# An antibody Fv against a DNA packaging protein

The surface this Fv covers on its target, a DNA packaging protein, is assembled from three stretches of chain: the N-terminus with the start of a helix, a central loop with the helices on either side of it, and a helix near the C-terminus. Aliphatic and aromatic side chains lie among charged and polar ones across the site.

Target sequence: MLTLELEEVKNRLRVDHDFDDDEILGLIQASEQEIQGAVSGYGKANTFYKGNALYNLAVINQVGHHYENRSITSQFAKHNVAPSSLALIQSLRGAYALWKSEGSNIE

Starting Fv: VH: EVQLVQSGAEVKKPGSSVKVSCKASGGIFRYYLMSWVRQAPGQGLEWMGGIIPFLGTTNYAQKFQGRVTITADESTSTAYMELSSLRSEDTAVYYCARQSVVGTPSKNDAASWGQGTLVTVSS VL: NFMLTQPHSVSESPGKTVTISCTRSSGNIGFPNVYWYQQRPGSAPTTVIYRDDQRASGVPDRFSGSIDSSSNSASLTISGLKTEDEADYYCQSNNHLLKYVVFGGGTKLTVL

A model of the two together, with the target as the first chain:
Amino acid sequence: MLTLELEEVKNRLRVDHDFDDDEILGLIQASEQEIQGAVSGYGKANTFYKGNALYNLAVINQVGHHYENRSITSQFAKHNVAPSSLALIQSLRGAYALWKSEGSNIE
Amino acid sequence: EVQLVQSGAEVKKPGSSVKVSCKASGGIFRYYLMSWVRQAPGQGLEWMGGIIPFLGTTNYAQKFQGRVTITADESTSTAYMELSSLRSEDTAVYYCARQSVVGTPSKNDAASWGQGTLVTVSS
Amino acid sequence: NFMLTQPHSVSESPGKTVTISCTRSSGNIGFPNVYWYQQRPGSAPTTVIYRDDQRASGVPDRFSGSIDSSSNSASLTISGLKTEDEADYYCQSNNHLLKYVVFGGGTKLTVL
């Protein structure tokens, strides 16, 4: 389930047409997998990511990176995490560690 | 529990500026949005802007762009809001509010409000 | 930016149930999250509900929050109404990046 709306992502990317909608949706899903994998492992912390503005920023930056490089740069650009997302990933790992330690004690 | 403690009431003349402080106690400051919200007499809540100290980002409501400056000092866990070129219609209670920018467990994720600071603008 | 619309006032008798709506004008309600605040006269707001349906510390379980995607609205439901519940109630949401925050116009709850 995507945590970001297609229209908000298109607005961030300054895309005003619908020709790339399916590609952008695919990039959103792939970028969520990349960021979550770097932070918690995919599928492990779904509630941590809901409404998480720091995560949303990391995903949007990652989508933008892939979208800008989809036709110009080779496999190198398509596989790399955007520089703006790397700092956010480190902060998300710290926040996730706090979330885990507090969440395990809630019940 | 996090407490947001604001500076005291102020009386100002039109054309002057006011700076209100908001100190967050008992909590982590850098991973939160610190918002400023005002309420004119008999009116609803109006968002003015906010700062996320971790990102160093500050955003303002369009209505206040150019007149409001929001800053933060992480070392003292204090946010500031300065409103310039004051008019009588700026008379209001000014609140600070804190909400998490990350997904946190329920016990630490509730938004918190300061007690409010009355700013009166009169000649 | 979007708007959040609330009824201006609602009233109901002690012991009954009231629901306060909060309708989002554009984009999807709950993407990202909705907060509910209670404000008594002369006092600062306090959080009742955060993240759509989570009760803040100390809030009785007779307060609940919900999202209805089909009407693009959030609701605050108060069962077993008490006279102490008489207050103004505001919903609030934001964009995905917390670049702007939006409050509803507020609802005055009267308990008769």
């Amino acid at each position: 389930m995507l945590t970001l709306e297609l229209e908000e992502v298109k607005n961030r990317l300054r895309v005003d047409h619908d020709f790339d909608d399916d590609e952008i949706l695919g990039l959103i899903q792939a970028s969520e997998q990349e960021i979550q994998g770097a932070v918690s492992g995919y599928g492990k912390a779904n509630t941590f990511y809901k409404g998480n503005a720091l995560y949303n920023l990391a995903v949007i930056n990652q989508v933008g990176h892939h979208y800008e490089n989809r036709s110009i740069t080779s496999q190198f650009a398509k596989h790399n995490v955007a520089p703006s997302s790397l700092a956010l990933i480190q902060s998300l790992r710290g926040a996730y560690a706090l979330w885990k330690s507090e969440g395990s004690n809630i019940e | 529990e996090v407490q947001l403690v604001q500076s005291g009431a102020e009386v100002k003349k039109p054309g002057s500026s006011v700076k209100v402080s908001c100190k967050a106690s008992g909590g982590i400051f850098r991973y939160y949005l610190m918002s400023w919200v005002r309420q004119a007499p008999g009116q609803g809540l109006e968002w003015m802007g906010g700062i996320i100290p971790f990102l160093g980002t500050t955003n303002y409501a369009q209505k206040f762009q150019g007149r409001v400056t929001i800053t933060a000092d992480e070392s003292t866990s204090t946010a500031y809001m300065e409103l310039s070129s004051l008019r009588s219609e700026d008379t209001a209670v000014y609140y600070c509010a804190r909400q998490s920018v990350v997904g946190t467990p329920s016990k630490n994720d509730a938004a918190s409000w300061g007690q409010g600071t009355l700013v009166t603008v009169s000649s | 930016n979007f708007m959040l619309t609330q009824p201006h006032s609602v009233s109901e008798s002690p012991g009954k149930t009231v629901t306060i709506s909060c309708t989002r004008s554009s984009g999807n309600i709950g993407f990202p999250n909705v907060y509910w605040y209670q404000q008594r006269p002369g006092s600062a707001p306090t959080t009742v509900i955060y993240r759509d349906d989570q009760r803040a510390s100390g809030v009785p379980d007779r307060f609940s929050g919900s999202i209805d995607s089909s009407s693009n609205s959030a609701s605050l439901t108060i069962s077993g109404l008490k006279t102490e519940d008489e207050a103004d109630y505001y919903c609030q949401s934001n964009n995905h990046l917390l670049k702007y925050v939006v409050f509803g116009g507020g609802t005055k709850l009267t308990v008769l």

All the structures and binding effects here are predicted by computer, and none has been measured. Binder residues are marked HC for the heavy chain and LC for the light, and numbering runs sequentially along each chain instead of following an antibody scheme. Each mutant is compared with the parent sequence, meaning the best design up to that point. At the outset, the model cannot place the Fv on the target with any confidence.

## CDR-H3 and CDR-L2

The first mutant is HC V102H, and the predicted call is worse binding. The change replaces a small, branched hydrophobic side chain in CDR-H3 with a larger, more polar ring. Neither version docks reliably, so there are no contacts to explain the result. The valine stays.

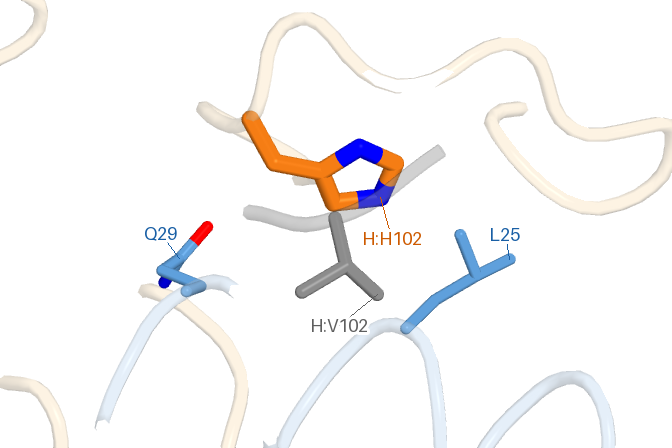
HC V102H, with the old binder laid onto the new pose, showing the old side chain in gray, the new one in orange and target L25 and Q29 in blue. Each close-up shows one of several predicted models, with close polar atoms joined by dashes; a bond that most other predictions lack is treated as absent in the text.

From what the model says, HC K107Y likely diminishes binding. Further along CDR-H3, a flexible, positively charged side chain gives way to a neutral aromatic one. The placement is uncertain before and after, so we cannot tell whether charge or shape is responsible, and the lysine is retained.

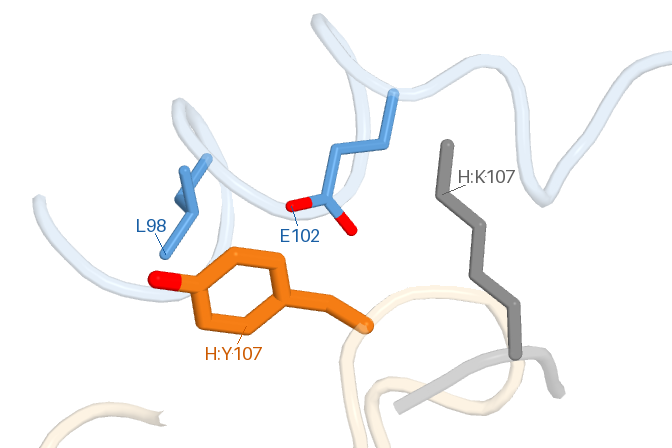
HC K107Y near target L98 and E102, with the old binder superposed on the new pose.

With LC R51D, the Fv is predicted to be a poorer binder than the parent sequence. This reverses a charge in CDR-L2 and shortens the side chain considerably. Again neither complex is dependable enough to interpret, and the starting design remains the parent.

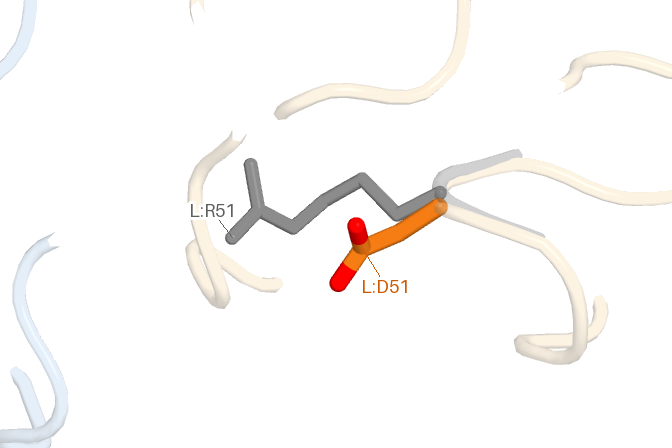
LC R51D, with the old binder laid onto the new pose and no target residue near enough to draw.

## CDR-H2 and CDR-L3

For HC F54I, the computed consequence for complex formation is a gain. The Fv now takes up a credible position, with the new isoleucine in CDR-H2 just grazing target L54 and S91. Such light contact hardly explains the improvement by itself. One possibility is that the phenyl ring is awkward to fit against these helices, whereas a smaller hydrophobic side chain lets the surrounding loops settle. HC F54I is carried forward.

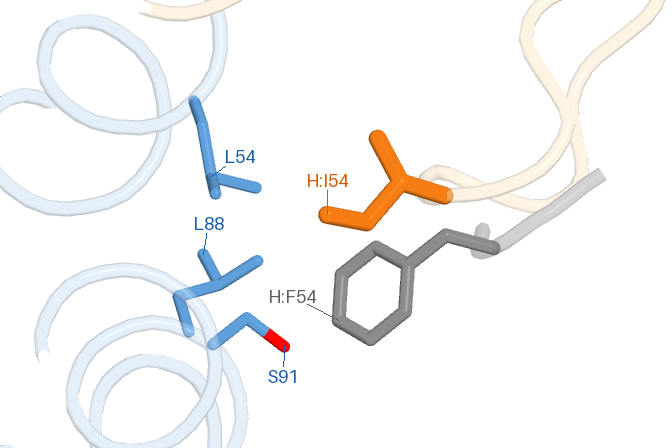
HC F54I beside target L54, L88 and S91.

The predicted binding outcome for LC H96L, set against this new parent, is a wash. The histidine, in CDR-L3, lies against target L4, E8, N56 and I60, hydrogen bonding to E8 through its side chain and to N56 through its backbone. Leucine keeps the same packing partners and exchanges those bonds for a backbone hydrogen bond to target E8.

Elsewhere, LC F31 meets target L4 and LC R51 bonds to the backbone of target K50, while LC L98 leaves target A53. The gains and losses may simply cancel. The parent keeps its histidine.

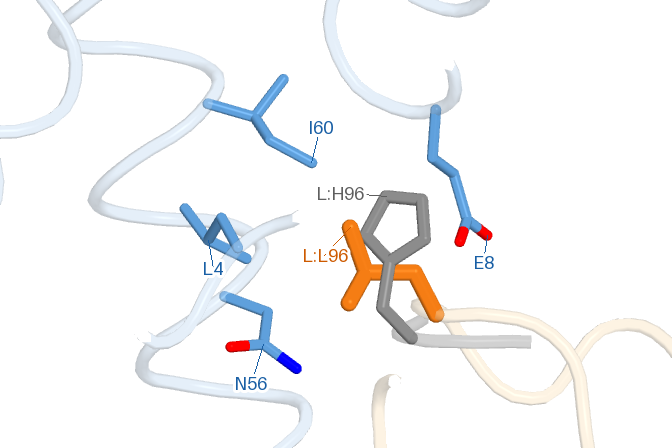
LC H96L among target L4, E8, N56 and I60.

Back in CDR-H2, the model's call on HC L55H is worse binding. The leucine rests against target L54, an ordinary hydrophobic pairing, and with histidine there the Fv no longer docks convincingly. A polar imidazole is probably a poor partner for that aliphatic surface, so the change is dropped.

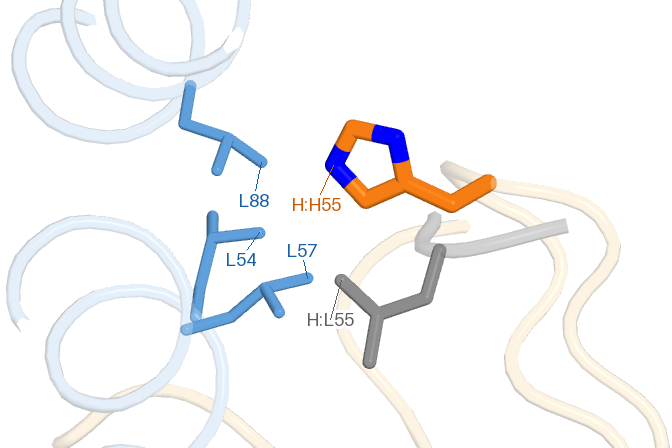
HC L55H with target L54, L57 and L88.

## CDR-H3 at the central loop

According to the model, HC G103P likely enhances binding by a large margin. The glycine only brushes target F48, N52 and W99, whereas the proline ring sits firmly against F48 and N52. Across the interface, LC L97 also comes to rest on target R12.

Proline plausibly does two jobs here: it supplies nonpolar surface where glycine has no side chain, and it restricts the backbone, so that CDR-H3 has less freedom to lose on binding. HC G103P joins HC F54I in the parent sequence.

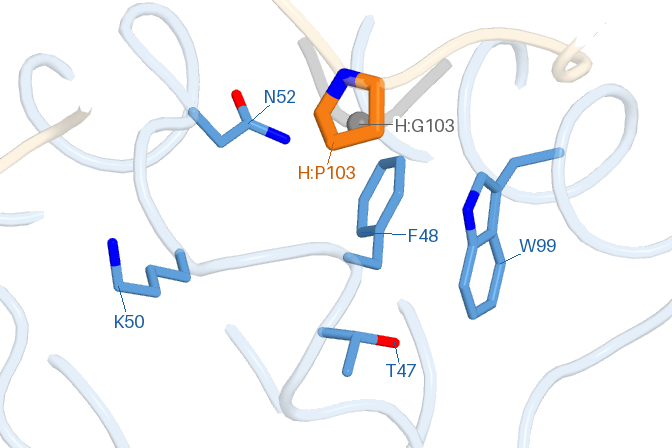
HC G103P with target T47, F48, K50, N52 and W99.

HC P103I, at the same position, is expected to give a far poorer binder than the parent. Where proline has defined contacts with target F48 and N52, the isoleucine mutant cannot be placed reliably at all. Hydrophobicity alone therefore seems insufficient, and the compact shape or backbone constraint of the ring is more likely what suits this site. Proline stays.

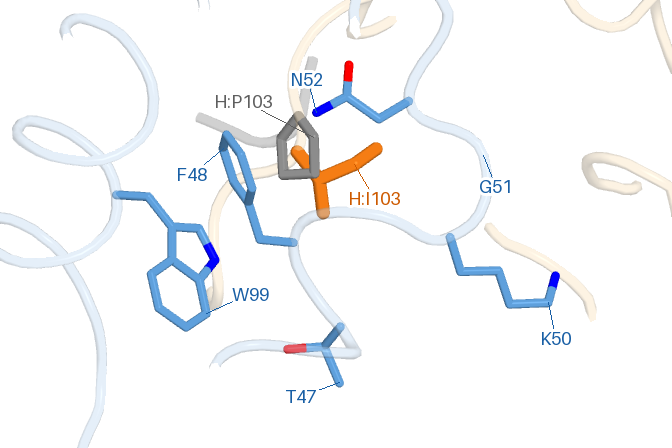
HC P103I with target T47, F48, K50, G51, N52 and W99.

For HC P103T, the predicted effect on complex formation is a large loss. Threonine still touches target F48 and adds hydrogen bonds to the backbone of target F48 and K50. However, the packing against target N52 goes, as does that of LC L97 against target R12.

New hydrogen bonds need not be a net benefit, since both partners must give up water to make them. Threonine and isoleucine are also both β-branched, and like glycine they lack the ring, which supports the idea that proline's geometry matters. The parent is unchanged.

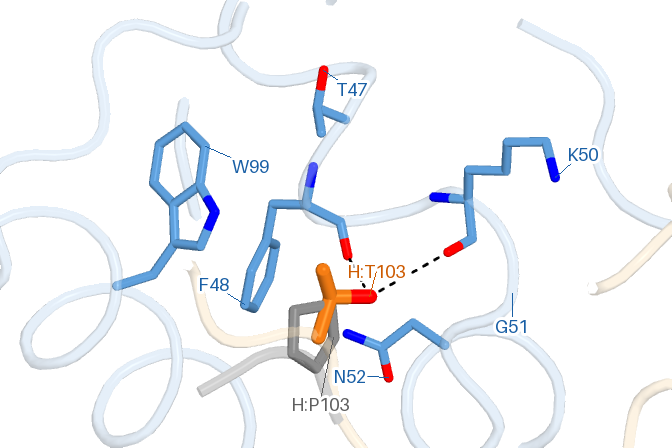
HC P103T with target T47, F48, K50, G51, N52 and W99.

Relative to the parent sequence, the computed binding outcome for HC V101L is a large loss. The valine makes a main-chain hydrogen bond with the backbone of target A53, and leucine preserves it while adding side-chain contact with the same residue. HC Y31 also gains contacts with target L54 and the backbone of S91, and HC I54 settles against target S91.

The cost appears in the light chain, where the backbones of LC G30 and P32 and the side chain of LC N33 all lose their hydrogen bonds to target K50. The longer side chain may tilt the Fv toward its heavy-chain side at the expense of CDR-L1. Valine is kept.

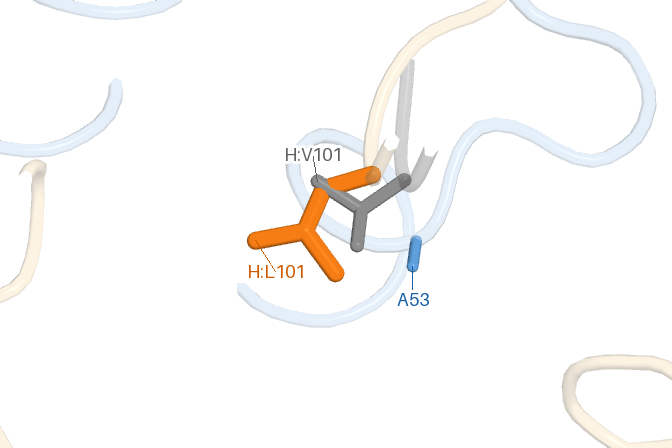
HC V101L next to target A53.

## CDR-H1 and CDR-L1

On HC Y31D, the predicted verdict is worse binding. This CDR-H1 tyrosine lies on target A95 and L98 in the C-terminal helix, while aspartate finds no lasting partner. Packing is also lost between HC I54 and target L54, HC V102 and target A95, and LC L97 and target R12. LC N95 and H96 gain hydrogen bonds to target E8, apparently without making up the difference. A short, charged side chain probably cannot cover this nonpolar patch, and the tyrosine remains.

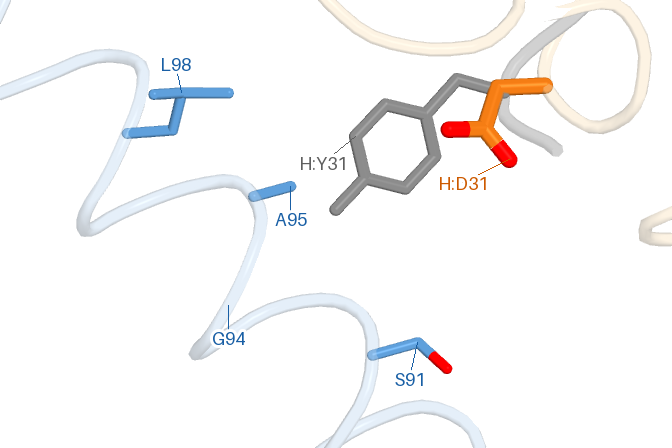
HC Y31D opposite target S91, G94, A95 and L98.

The model suggests that LC P32Y likely strengthens binding. The proline, in CDR-L1, contacts target G51 and bonds through its backbone to target K50. Tyrosine keeps that bond and, in place of the G51 contact, reaches the target's N-terminal segment, hydrogen bonding to E5 and E8 and leaning on E8.

Its neighbors adjust. LC H96 gains packing against target E5 and hydrogen bonds involving E5 and E8, while LC N28 loses its side-chain contacts with target E5 and LC G30 its bond to target K50. The likely advantage is that one residue now links the central loop to the acidic patch, using a hydroxyl donor that proline lacks. LC P32Y is carried forward.

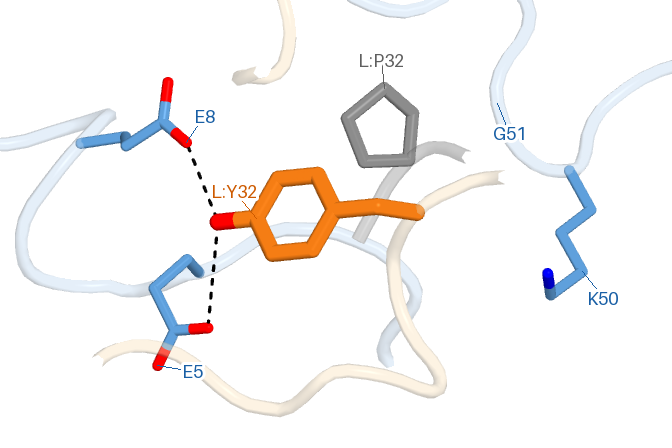
LC P32Y with target E5, E8, K50 and G51.

LC G27V gives a binder predicted to be on par with the updated parent. The glycine only skims target E5, and valine makes fuller contact with it. LC G30 regains its backbone bond to target K50, but LC N28 loses a backbone bond to target E5 and LC Y32 no longer leans on target E8. This looks like an even trade, and the glycine stays.

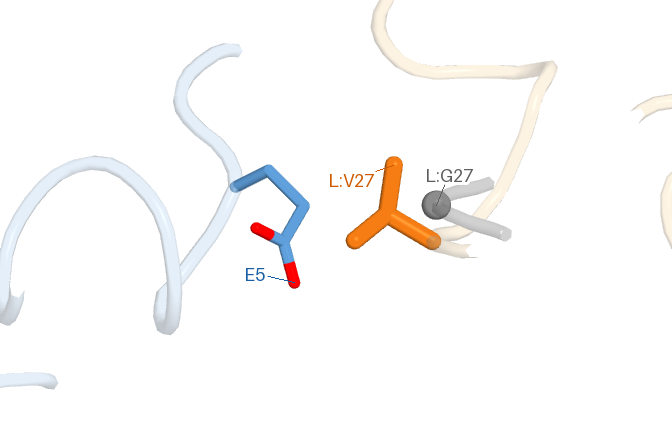
LC G27V beside target E5.

HC Y31F makes no appreciable difference to modelled complex formation. Phenylalanine lies against target A95 just as tyrosine does. Taken with the aspartate mutant, this suggests that the ring does the useful work and the hydroxyl is dispensable. The parent retains tyrosine.

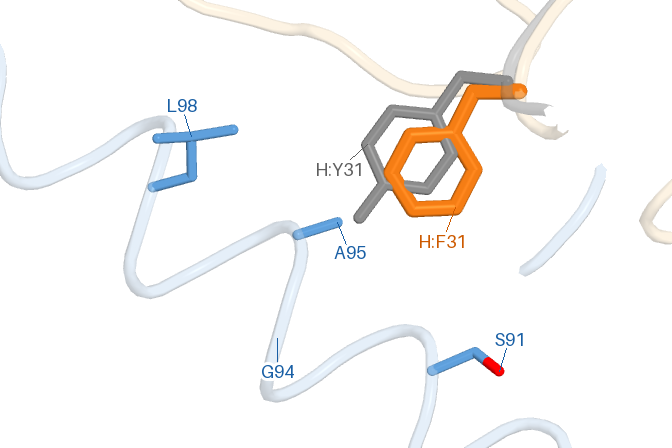
HC Y31F opposite target S91, G94, A95 and L98.

## The interface as a whole

The best design carries HC F54I/G103P and LC P32Y. It is predicted to bind far better than the starting Fv, and its interface is modelled with confidence.

Final Fv: VH: EVQLVQSGAEVKKPGSSVKVSCKASGGIFRYYLMSWVRQAPGQGLEWMGGIIPILGTTNYAQKFQGRVTITADESTSTAYMELSSLRSEDTAVYYCARQSVVPTPSKNDAASWGQGTLVTVSS VL: NFMLTQPHSVSESPGKTVTISCTRSSGNIGFYNVYWYQQRPGSAPTTVIYRDDQRASGVPDRFSGSIDSSSNSASLTISGLKTEDEADYYCQSNNHLLKYVVFGGGTKLTVL

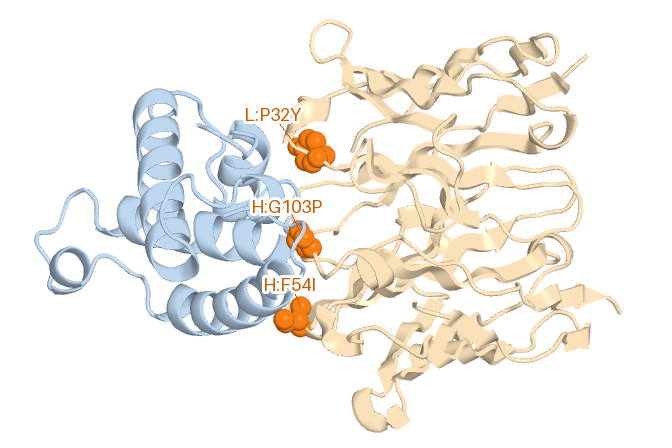
The whole final complex, with the target in pale blue, the binder in pale orange and the side chains changed by HC F54I/G103P and LC P32Y as orange spheres.

On the heavy-chain side, the predictions favor closely fitted nonpolar side chains. The strongest preference is for proline at HC 103, against target F48, N52 and W99. Beside it they favor valine at HC 101, whose backbone pairs with target A53, and at HC 102, which meets target N52, L54 and A95. Aliphatic residues at HC 54 and 55 cover target L54, and either tyrosine or phenylalanine at HC 31 serves against target A95.

On the light-chain side, they favor hydrogen-bonding partners for the target's charged residues, notably tyrosine at LC 32 for E5 and E8. LC 96 accepts histidine or leucine, and LC 27 glycine or valine. The final model also has LC N33 and D52 holding target K50, LC F31 and L97 packing around the N-terminal stretch, and HC P105 and S106 engaging target E102, although no mutant tests those positions.

The predictions argue against histidine at HC 55 or 102, aspartate at HC 31 or LC 51, tyrosine at HC 107, and replacing the proline at HC 103. They also disfavor the bulkier options tried at HC 54 and 101. Added local contact is expected to help on this surface only when the rest of the interface, including the light chain's hold on target K50, stays largely in place.